Side-chain substitutions in a minibinder for a Mesorhizobium protein

The target is an SMP-30/Gluconolactonase/LRE-like region domain-containing protein from an unclassified Mesorhizobium, possibly a single domain of it: MVQITCVVDARAELGEGTLWDPKAGVLWWIDIWKKLIHRYDPVTKKDETFEAPEYLGCLGLREKGGLVLTMTNGFHFFDPATGTFEPIVDPEAHMPKTRFNDGKPDRQGRFWSGSMFEVPGQPIEFIGALYRLDPDLSVHRMIDGIGCSNGLAWSPDSRPCISPTAMPARCGPMISTPPPATSRTAAPSST

The starting binder has 63 residues: MTRIYQVTLDDDGDLPAADQVRDAEAELRRYLKDNDDDDELIEPTMHAEVDDDDNVFFQVNFR

Folding the sequences together gives this model.
Amino acid sequence: MVQITCVVDARAELGEGTLWDPKAGVLWWIDIWKKLIHRYDPVTKKDETFEAPEYLGCLGLREKGGLVLTMTNGFHFFDPATGTFEPIVDPEAHMPKTRFNDGKPDRQGRFWSGSMFEVPGQPIEFIGALYRLDPDLSVHRMIDGIGCSNGLAWSPDSRPCISPTAMPARCGPMISTPPPATSRTAAPSST
Amino acid sequence: MTRIYQVTLDDDGDLPAADQVRDAEAELRRYLKDNDDDDELIEPTMHAEVDDDDNVFFQVNFR
Repeated sequence: MVQITCVVDARAELGEGTLWDPKAGVLWWIDIWKKLIHRYDPVTKKDETFEAPEYLGCLGLREKGGLVLTMTNGFHFFDPATGTFEPIVDPEAHMPKTRFNDGKPDRQGRFWSGSMFEVPGQPIEFIGALYRLDPDLSVHRMIDGIGCSNGLAWSPDSRPCISPTAMPARCGPMISTPPPATSRTAAPSST
Repeated sequence: MTRIYQVTLDDDGDLPAADQVRDAEAELRRYLKDNDDDDELIEPTMHAEVDDDDNVFFQVNFR
């Protein structure tokens, strides 16, 4: 018998990034526009929130506990016990027109996240890039000239792929419309 | 608006994770349609996670 239950009914503006944490026994997810990290505990049925200082892109698990994540200003660690964000590296610190977007770990436990152009009311510029964060905390620029990092996957031989809408169009429509700009214009620009 | 749905299939956890997610997604989409919740659905790619007890969690956004 299939059971389907709505376990969280949140007033999130854009929920993304679900991630099961088997060591903690919790489900992580994010509200991008409200800058919230959510932690759902299926045993207690509680959904807890943590405020982020910047717009979130994506989450990954750390081997030693806590999260690795991206925000507008690059890669960070997040410690839920203290609620603190520790900067690792911002490979696009000098690029005020970009933010980080989708990402996930690969099969070798390296954390991938890509950037995207996001200026409200302007057409997408293909200046984003896909990055890999290695265990030694070095960051590597793996793909240039992307619109966004959506559809990140790996071929059977572990080469990264992103969706055709994340690359400059060659043969098909480029359907890349930014969401309405209310939260984006309010928060992230330290420029 | 965001909901997290927990889907538990009627199996003993014998399926590979990808097949489990595919089957759970089909059940969730049928459930949403049957409850008239599919008209307000914002279609991101389904992002699913499987826990240690073979529950599949789906994050779903609505207008």

The site centres on the target's opening strand, which pairs with the binder's first strand through backbone hydrogen bonds. The binder's second and third strands cover a neighbouring target surface that includes the loop at Gly15 and the side chains of Trp20, Leu27 and Tyr40. All structures and binding effects here are computed, and only experiments could confirm them. Each step alters the parent sequence, meaning the best binder so far.

1. What happens to binding with tyrosine in place of Leu28 and isoleucine in place of Phe57? It likely drops sharply. In the parent, Phe57 on the third strand nestles among the target's Val7, Trp20, Leu27 and Tyr40, while Leu28 on the helix only grazes target Ile4. The variant cannot be placed reliably on the target. Isoleucine may fill the hydrophobic patch poorly, or tyrosine may crowd the helix, and the pair is dropped.

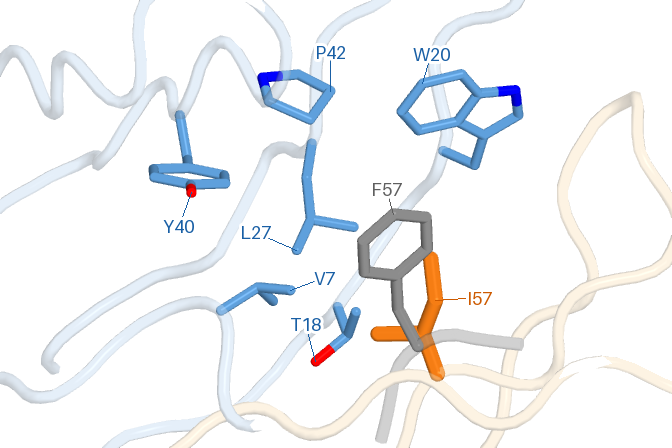
Isoleucine in place of Phe57, with the old side chain gray, the new one orange, and target residues including Val7, Trp20, Leu27 and Tyr40 blue. In every panel, a dashed line is a polar contact in that particular model; the discussion ignores those that don't recur across predictions.

2. With isoleucine in place of Arg3, does the binder still hold on as well as before? No, it is predicted to hold far less well, and no dependable bound structure emerges. Arg3, on the first strand, lies against target Cys6 and forms a salt bridge with target Asp9. Isoleucine suits a strand but has no charge to offer, so the lost bridge is a plausible cause. Arginine stays.

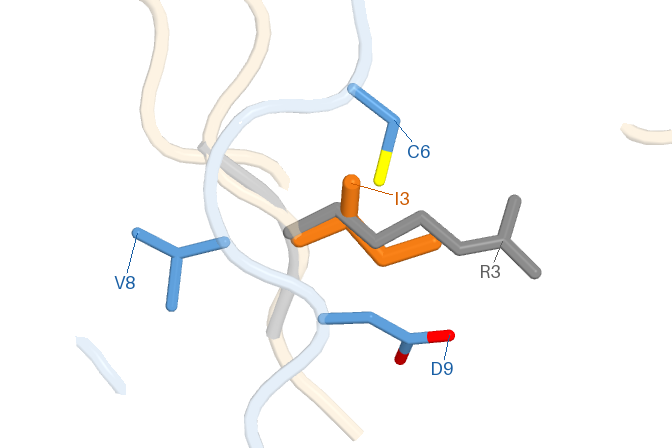
Isoleucine in place of Arg3, beside target Cys6, Val8 and Asp9.

3. What are lysine in place of Glu27 and arginine in place of Glu49 likely to do to binding? Likely next to nothing, so the parent stands. On the helix, lysine touches target Val2 as glutamate does. On the second strand, Glu49 meets target Thr18, Leu19, Trp20 and Leu27 and hydrogen-bonds to the Trp20 backbone, whereas arginine merely brushes Trp20. Binder Asp51 also loses that tryptophan. New contacts may compensate, since binder Ile4 reaches target Leu27 and binder Ala48 reaches target Thr18 and Leu19.

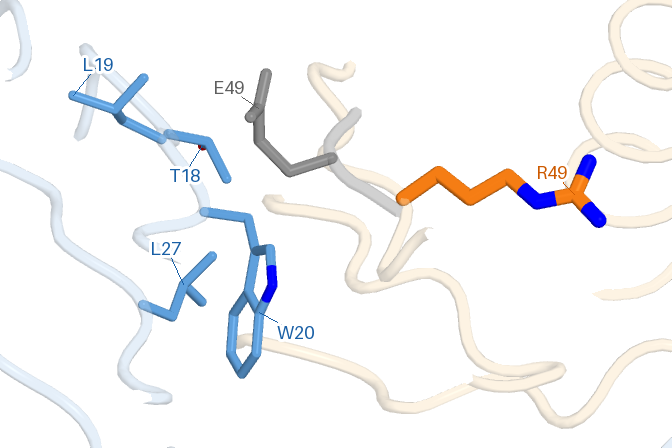
Arginine in place of Glu49, beside target Thr18, Leu19, Trp20 and Leu27.

4. Can a variant with tyrosine in place of Asn61 out-bind the parent sequence? No, it is predicted to fall far short and is set aside. Asn61, on the third strand, sits against target Gly15 and hydrogen-bonds to its backbone. The variant has no trustworthy placement, but a bulky ring probably cannot copy a small amide's close approach to this loop.

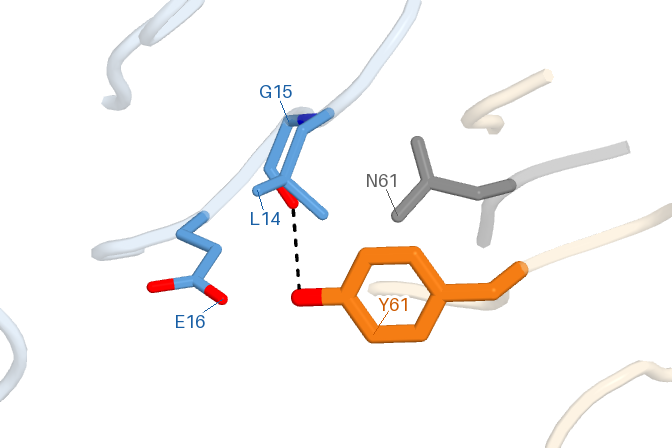
Tyrosine in place of Asn61, beside target Leu14, Gly15 and Glu16.

5. Does asparagine in place of Asp52 improve binding to the target? Yes, by prediction it does. From its binder loop, aspartate only skims target Trp20 and Pro22. Asparagine settles against both, hydrogen-bonding to Trp20 and to the Pro22 backbone. Its amide can donate a hydrogen bond to a backbone carbonyl, as a charged carboxylate cannot, which may explain the gain. Asn52 joins the parent sequence.

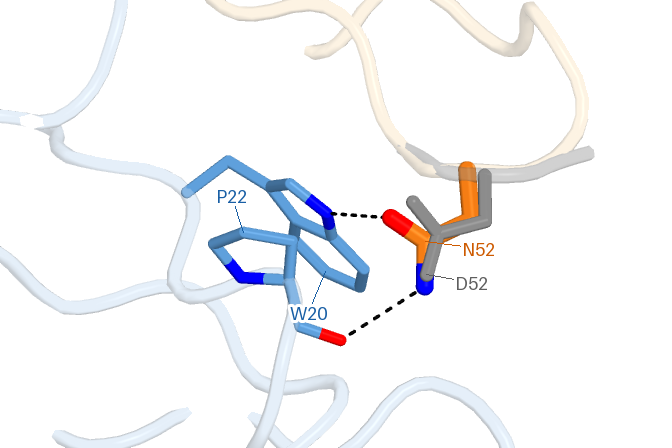
Asparagine in place of Asp52, beside target Trp20 and Pro22.

6. What would you expect from lysine in place of Glu27, methionine in place of Leu28 and glutamate in place of Gln59? Probably much weaker binding, with no convincing complex, so none is kept. The two helix positions face target Val2 and Ile4. Gln59, on the third strand, hydrogen-bonds to the backbone of target Gly15 and touches target Glu16 and Thr18. A negative charge there may be unwelcome, though the helix substitutions could share the blame.

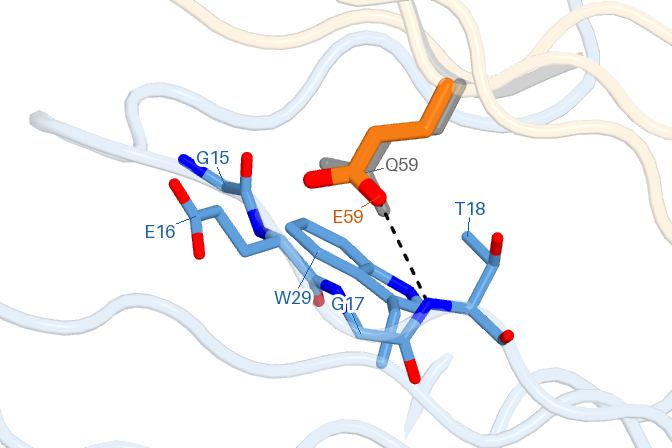
Glutamate in place of Gln59, beside target Gly15, Glu16, Thr18 and Trp29.

7. What happens to binding with glutamate in place of Ile4 and arginine in place of Tyr5? It likely goes down steeply, and the variant's position is uncertain. On the first strand, binder Ile4 pairs with target Val7 and Val8 and leans on target Trp29, while Tyr5 covers target Cys6. Burying charge against these nonpolar groups is presumably costly, although neither substitution is tested alone. Both are discarded.

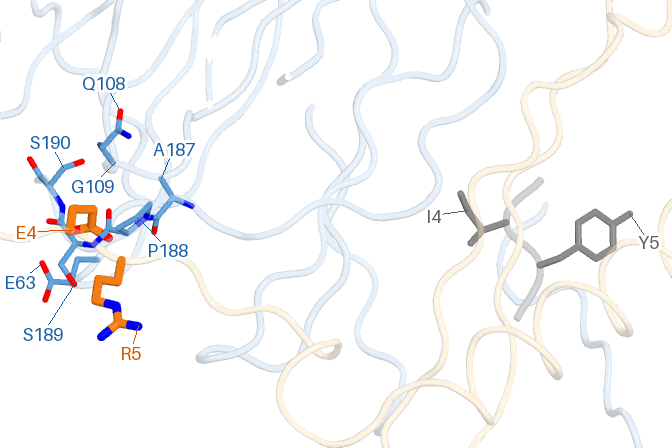
Glutamate in place of Ile4 and arginine in place of Tyr5, overlaid on the parent's pose, with target residues including Glu63, Gln108 and Pro188.

8. With alanine in place of Ile4 and serine in place of Asp51, does the binder keep its grip? No, the predicted grip is far weaker, so the parent remains. Alanine probably cannot fill isoleucine's space beside target Val7, Val8 and Trp29, and serine may lose the second strand's contact between Asp51 and target Trp20. Without a reliable bound model, both explanations remain open.

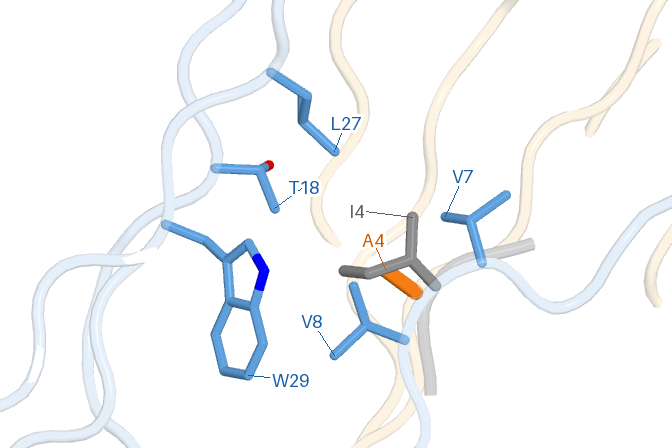
Alanine in place of binder Ile4, beside target Val7, Val8, Leu27 and Trp29.

9. What are leucine in place of Met46, phenylalanine in place of Asn52 and serine in place of Asn61 likely to do to binding? Likely diminish it greatly. Phenylalanine forfeits the hydrogen bonds of Asn52 and scarcely reaches target Trp20, while serine loses the bond to target Gly15. Binder Thr2 also gives up its own Gly15 bond and its contact with target Trp29. Loop position 46 has no lasting contact either way. The missing bonds seem to outweigh fresh contacts with target Leu14 and Leu27, and nothing is carried forward.

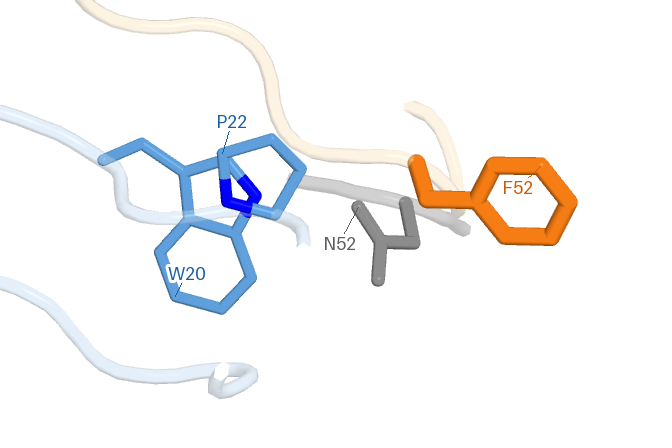
Phenylalanine in place of Asn52, beside target Trp20 and Pro22.

10. Can a variant with glutamate in place of Tyr5 and serine in place of Ala17 out-bind the parent? No, it falls far short in the predictions, which yield no clear bound arrangement. Ala17, on the helix, makes no regular target contact, so suspicion rests on removing the Tyr5 ring from target Cys6. Serine could also unsettle the helix, however. The parent is unchanged.

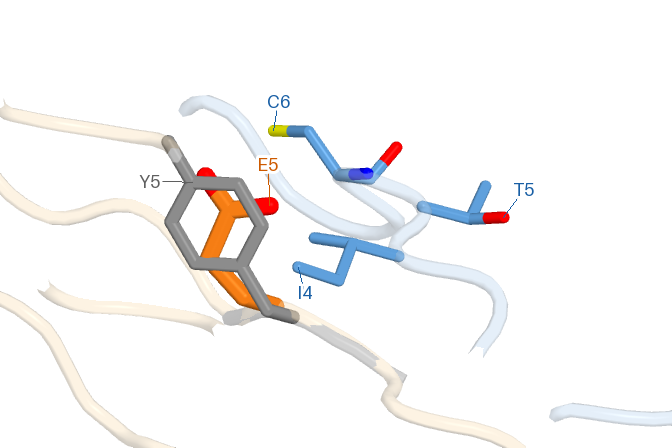
Glutamate in place of Tyr5, beside target Ile4, Thr5 and Cys6.

11. Do methionine in place of Ala18 and glutamine in place of Glu49 improve binding? No, the computed effect is roughly neutral, and the pair is not adopted. Helix position 18 engages the target with neither side chain. Glutamine, nearly the same shape as glutamate, preserves the contacts with target Thr18, Leu19 and Leu27 and the bond to the Trp20 backbone, suggesting that the charge is dispensable.

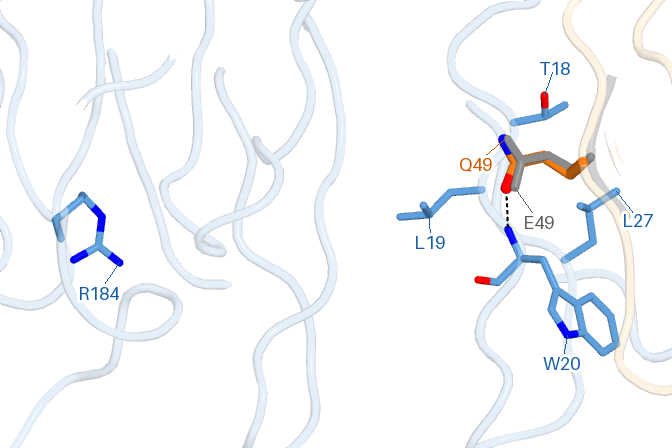
Glutamine in place of Glu49, with target Thr18, Leu19, Trp20, Leu27 and Arg184.

12. What would you expect lysine in place of Gln6 and leucine in place of Gln59 to do to binding? Probably strengthen it. On the first strand, lysine keeps the backbone pairing with target Thr5. Leucine surrenders the hydrogen bond to target Gly15 but still lies along that loop and now reaches target Trp29. Binder Ile4 also gains target Leu27, and Tyr5 gains target Ile4. Better hydrophobic packing is a reasonable explanation, though the credit belongs to the pair, and both enter the parent sequence.

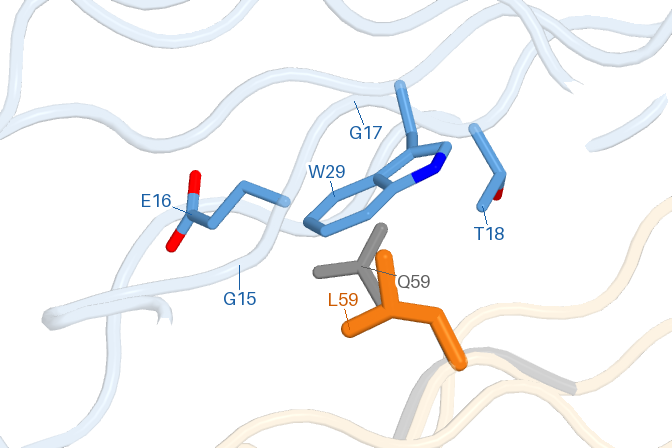
Leucine in place of Gln59, beside target Gly15, Glu16, Thr18 and Trp29.

13. What happens to binding with phenylalanine in place of Thr8, methionine in place of Leu59 and serine in place of Asn61? It likely falls a long way, and no secure placement is found. In the parent, Thr8 on the first strand pairs with target Gln3, Leu59 fits between the target's Gly15 loop and Trp29, and Asn61 bonds to Gly15. Serine may be too short for that bond, as step 9 suggests, but it is never tested alone. All three are rejected.

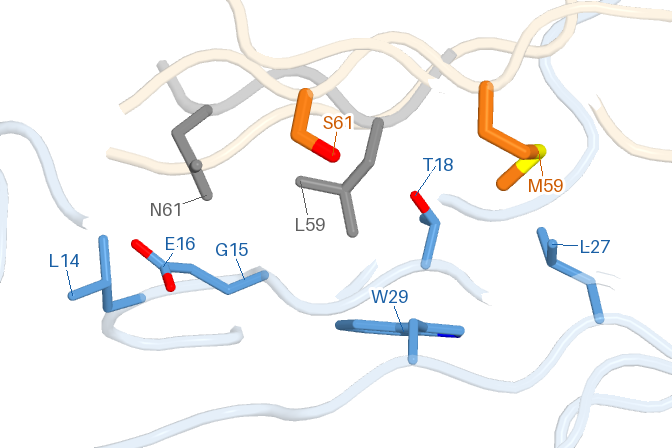
Methionine in place of Leu59 and serine in place of Asn61, overlaid on the parent's pose, with target Gly15, Glu16, Thr18 and Trp29.

14. With valine in place of Thr8, leucine in place of Asp36 and glutamine in place of Glu49, does the binder hold on as well as before? Yes, and it is predicted to hold better. Valine, a good strand former, keeps the backbone pairing with target Gln3, and loop position 36 remains without a stable contact. Gln49 retains glutamate's contacts and adds a hydrogen bond to the backbone of target Thr18, while Phe57 gains target Pro42. The extra bond may help, but step 11 includes the same glutamine without benefit, so the three carry forward with the credit unassigned.

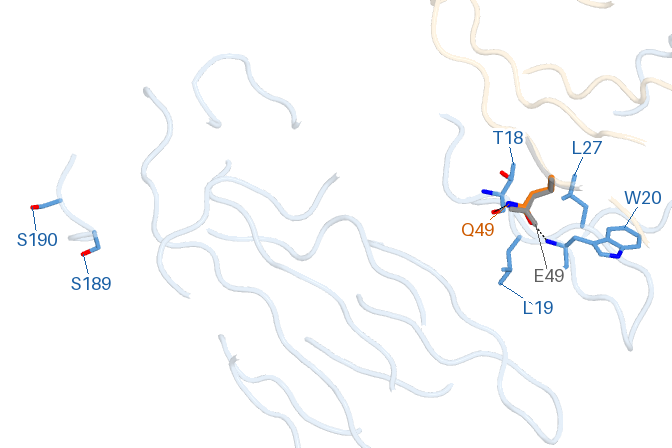
Glutamine in place of Glu49, with target residues including Thr18, Leu19, Trp20 and Leu27.

15. What is aspartate in place of Phe57 likely to do to binding? Likely diminish it severely. The ring spans target Val7, Trp20, Leu27, Tyr40 and Pro42, whereas aspartate reaches only Leu27. Binder Met1 also loses its backbone bond to target Ala12. A small, charged group appears badly matched to this hydrophobic patch, and phenylalanine stays.

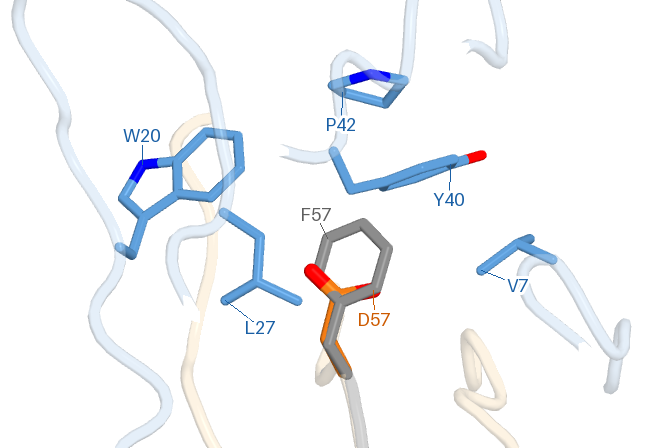
Aspartate in place of Phe57, beside target Val7, Trp20, Leu27, Tyr40 and Pro42.

16. Can a variant with tyrosine in place of Leu59 out-bind the parent sequence? No, it is expected to bind far more weakly, and its complex cannot be modelled with confidence. Leucine rests against target Gly15, Thr18 and Trp29. A space that accepts glutamine or leucine may be too tight for a rigid aromatic ring. Leucine is retained.

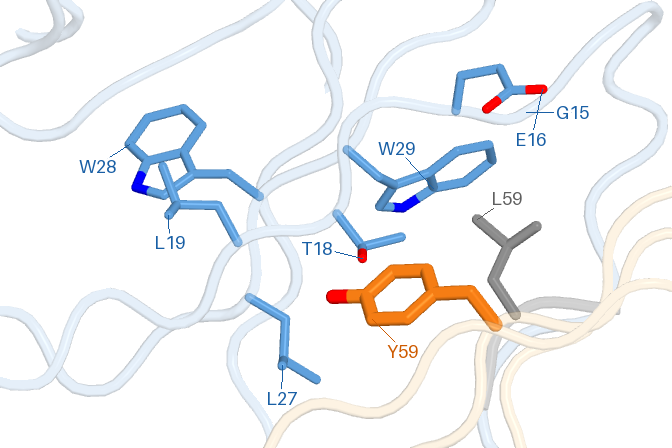
Tyrosine in place of Leu59, with target residues including Gly15, Thr18, Leu27 and Trp29.

17. Does valine in place of binder Ile4 improve binding? No, it is predicted to be roughly neutral, so isoleucine remains. Valine keeps the backbone bonds and packing with target Val7 and Val8 but no longer reaches target Leu27 or Trp29. A branched, nonpolar side chain that supports the strand pairing may matter more than that extra reach.

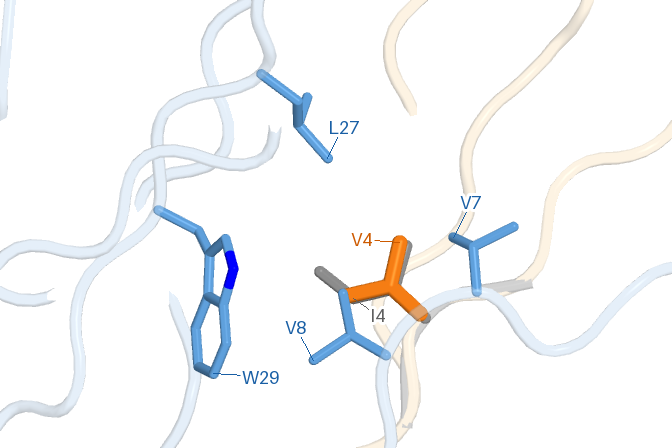
Valine in place of binder Ile4, beside target Val7, Val8, Leu27 and Trp29.

18. What would you expect methionine in place of Glu27 to do to binding, if anything? Probably weaken it, so glutamate is kept. Both side chains touch target Val2 from the helix, and binder Thr2 even gains packing against target Gly15. The contacts do not explain this loss.

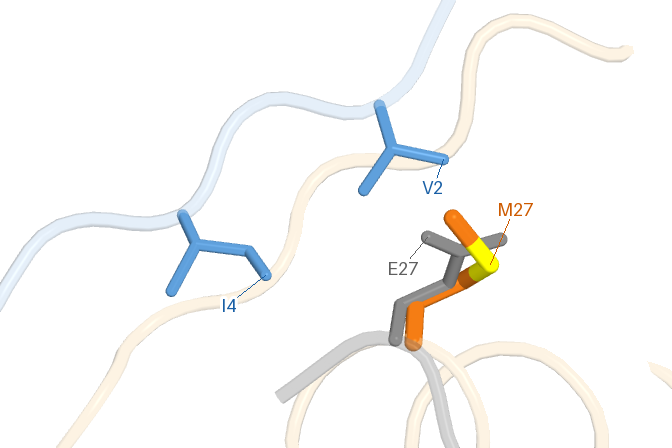
Methionine in place of Glu27, beside target Val2 and Ile4.

The best design comes from step 14, carries Lys6, Val8, Leu36, Gln49, Asn52 and Leu59, and is predicted to bind far better than the start, with a confidently modelled interface: MTRIYKVVLDDDGDLPAADQVRDAEAELRRYLKDNLDDDELIEPTMHAQVDNDDNVFFLVNFR

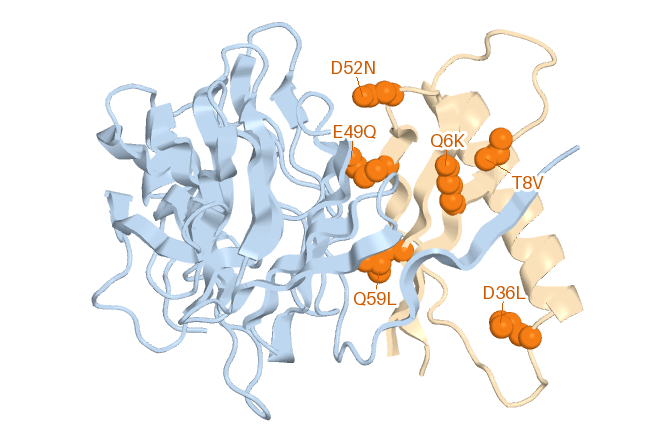
The whole final complex, with the target pale blue, the binder pale orange and the side chains that differ from the start as orange spheres.

What, then, does this target want? The predictions favor a first binder strand that pairs with the target's own, carrying arginine at position 3 for target Asp9, isoleucine or valine at 4, and probably tyrosine at 5. They favor phenylalanine at 57 for the hydrophobic patch around target Trp20 and Leu27 and, less certainly, leucine at 59 beside target Trp29. Where the target offers its backbone, they favor amides: asparagine at 52 and 61, with glutamine a workable choice at the more tolerant position 49. They argue against removing the salt bridge at 3, putting aspartate at 57, crowding the target's Gly15 loop with tyrosine at 59 or 61, and placing methionine at 27.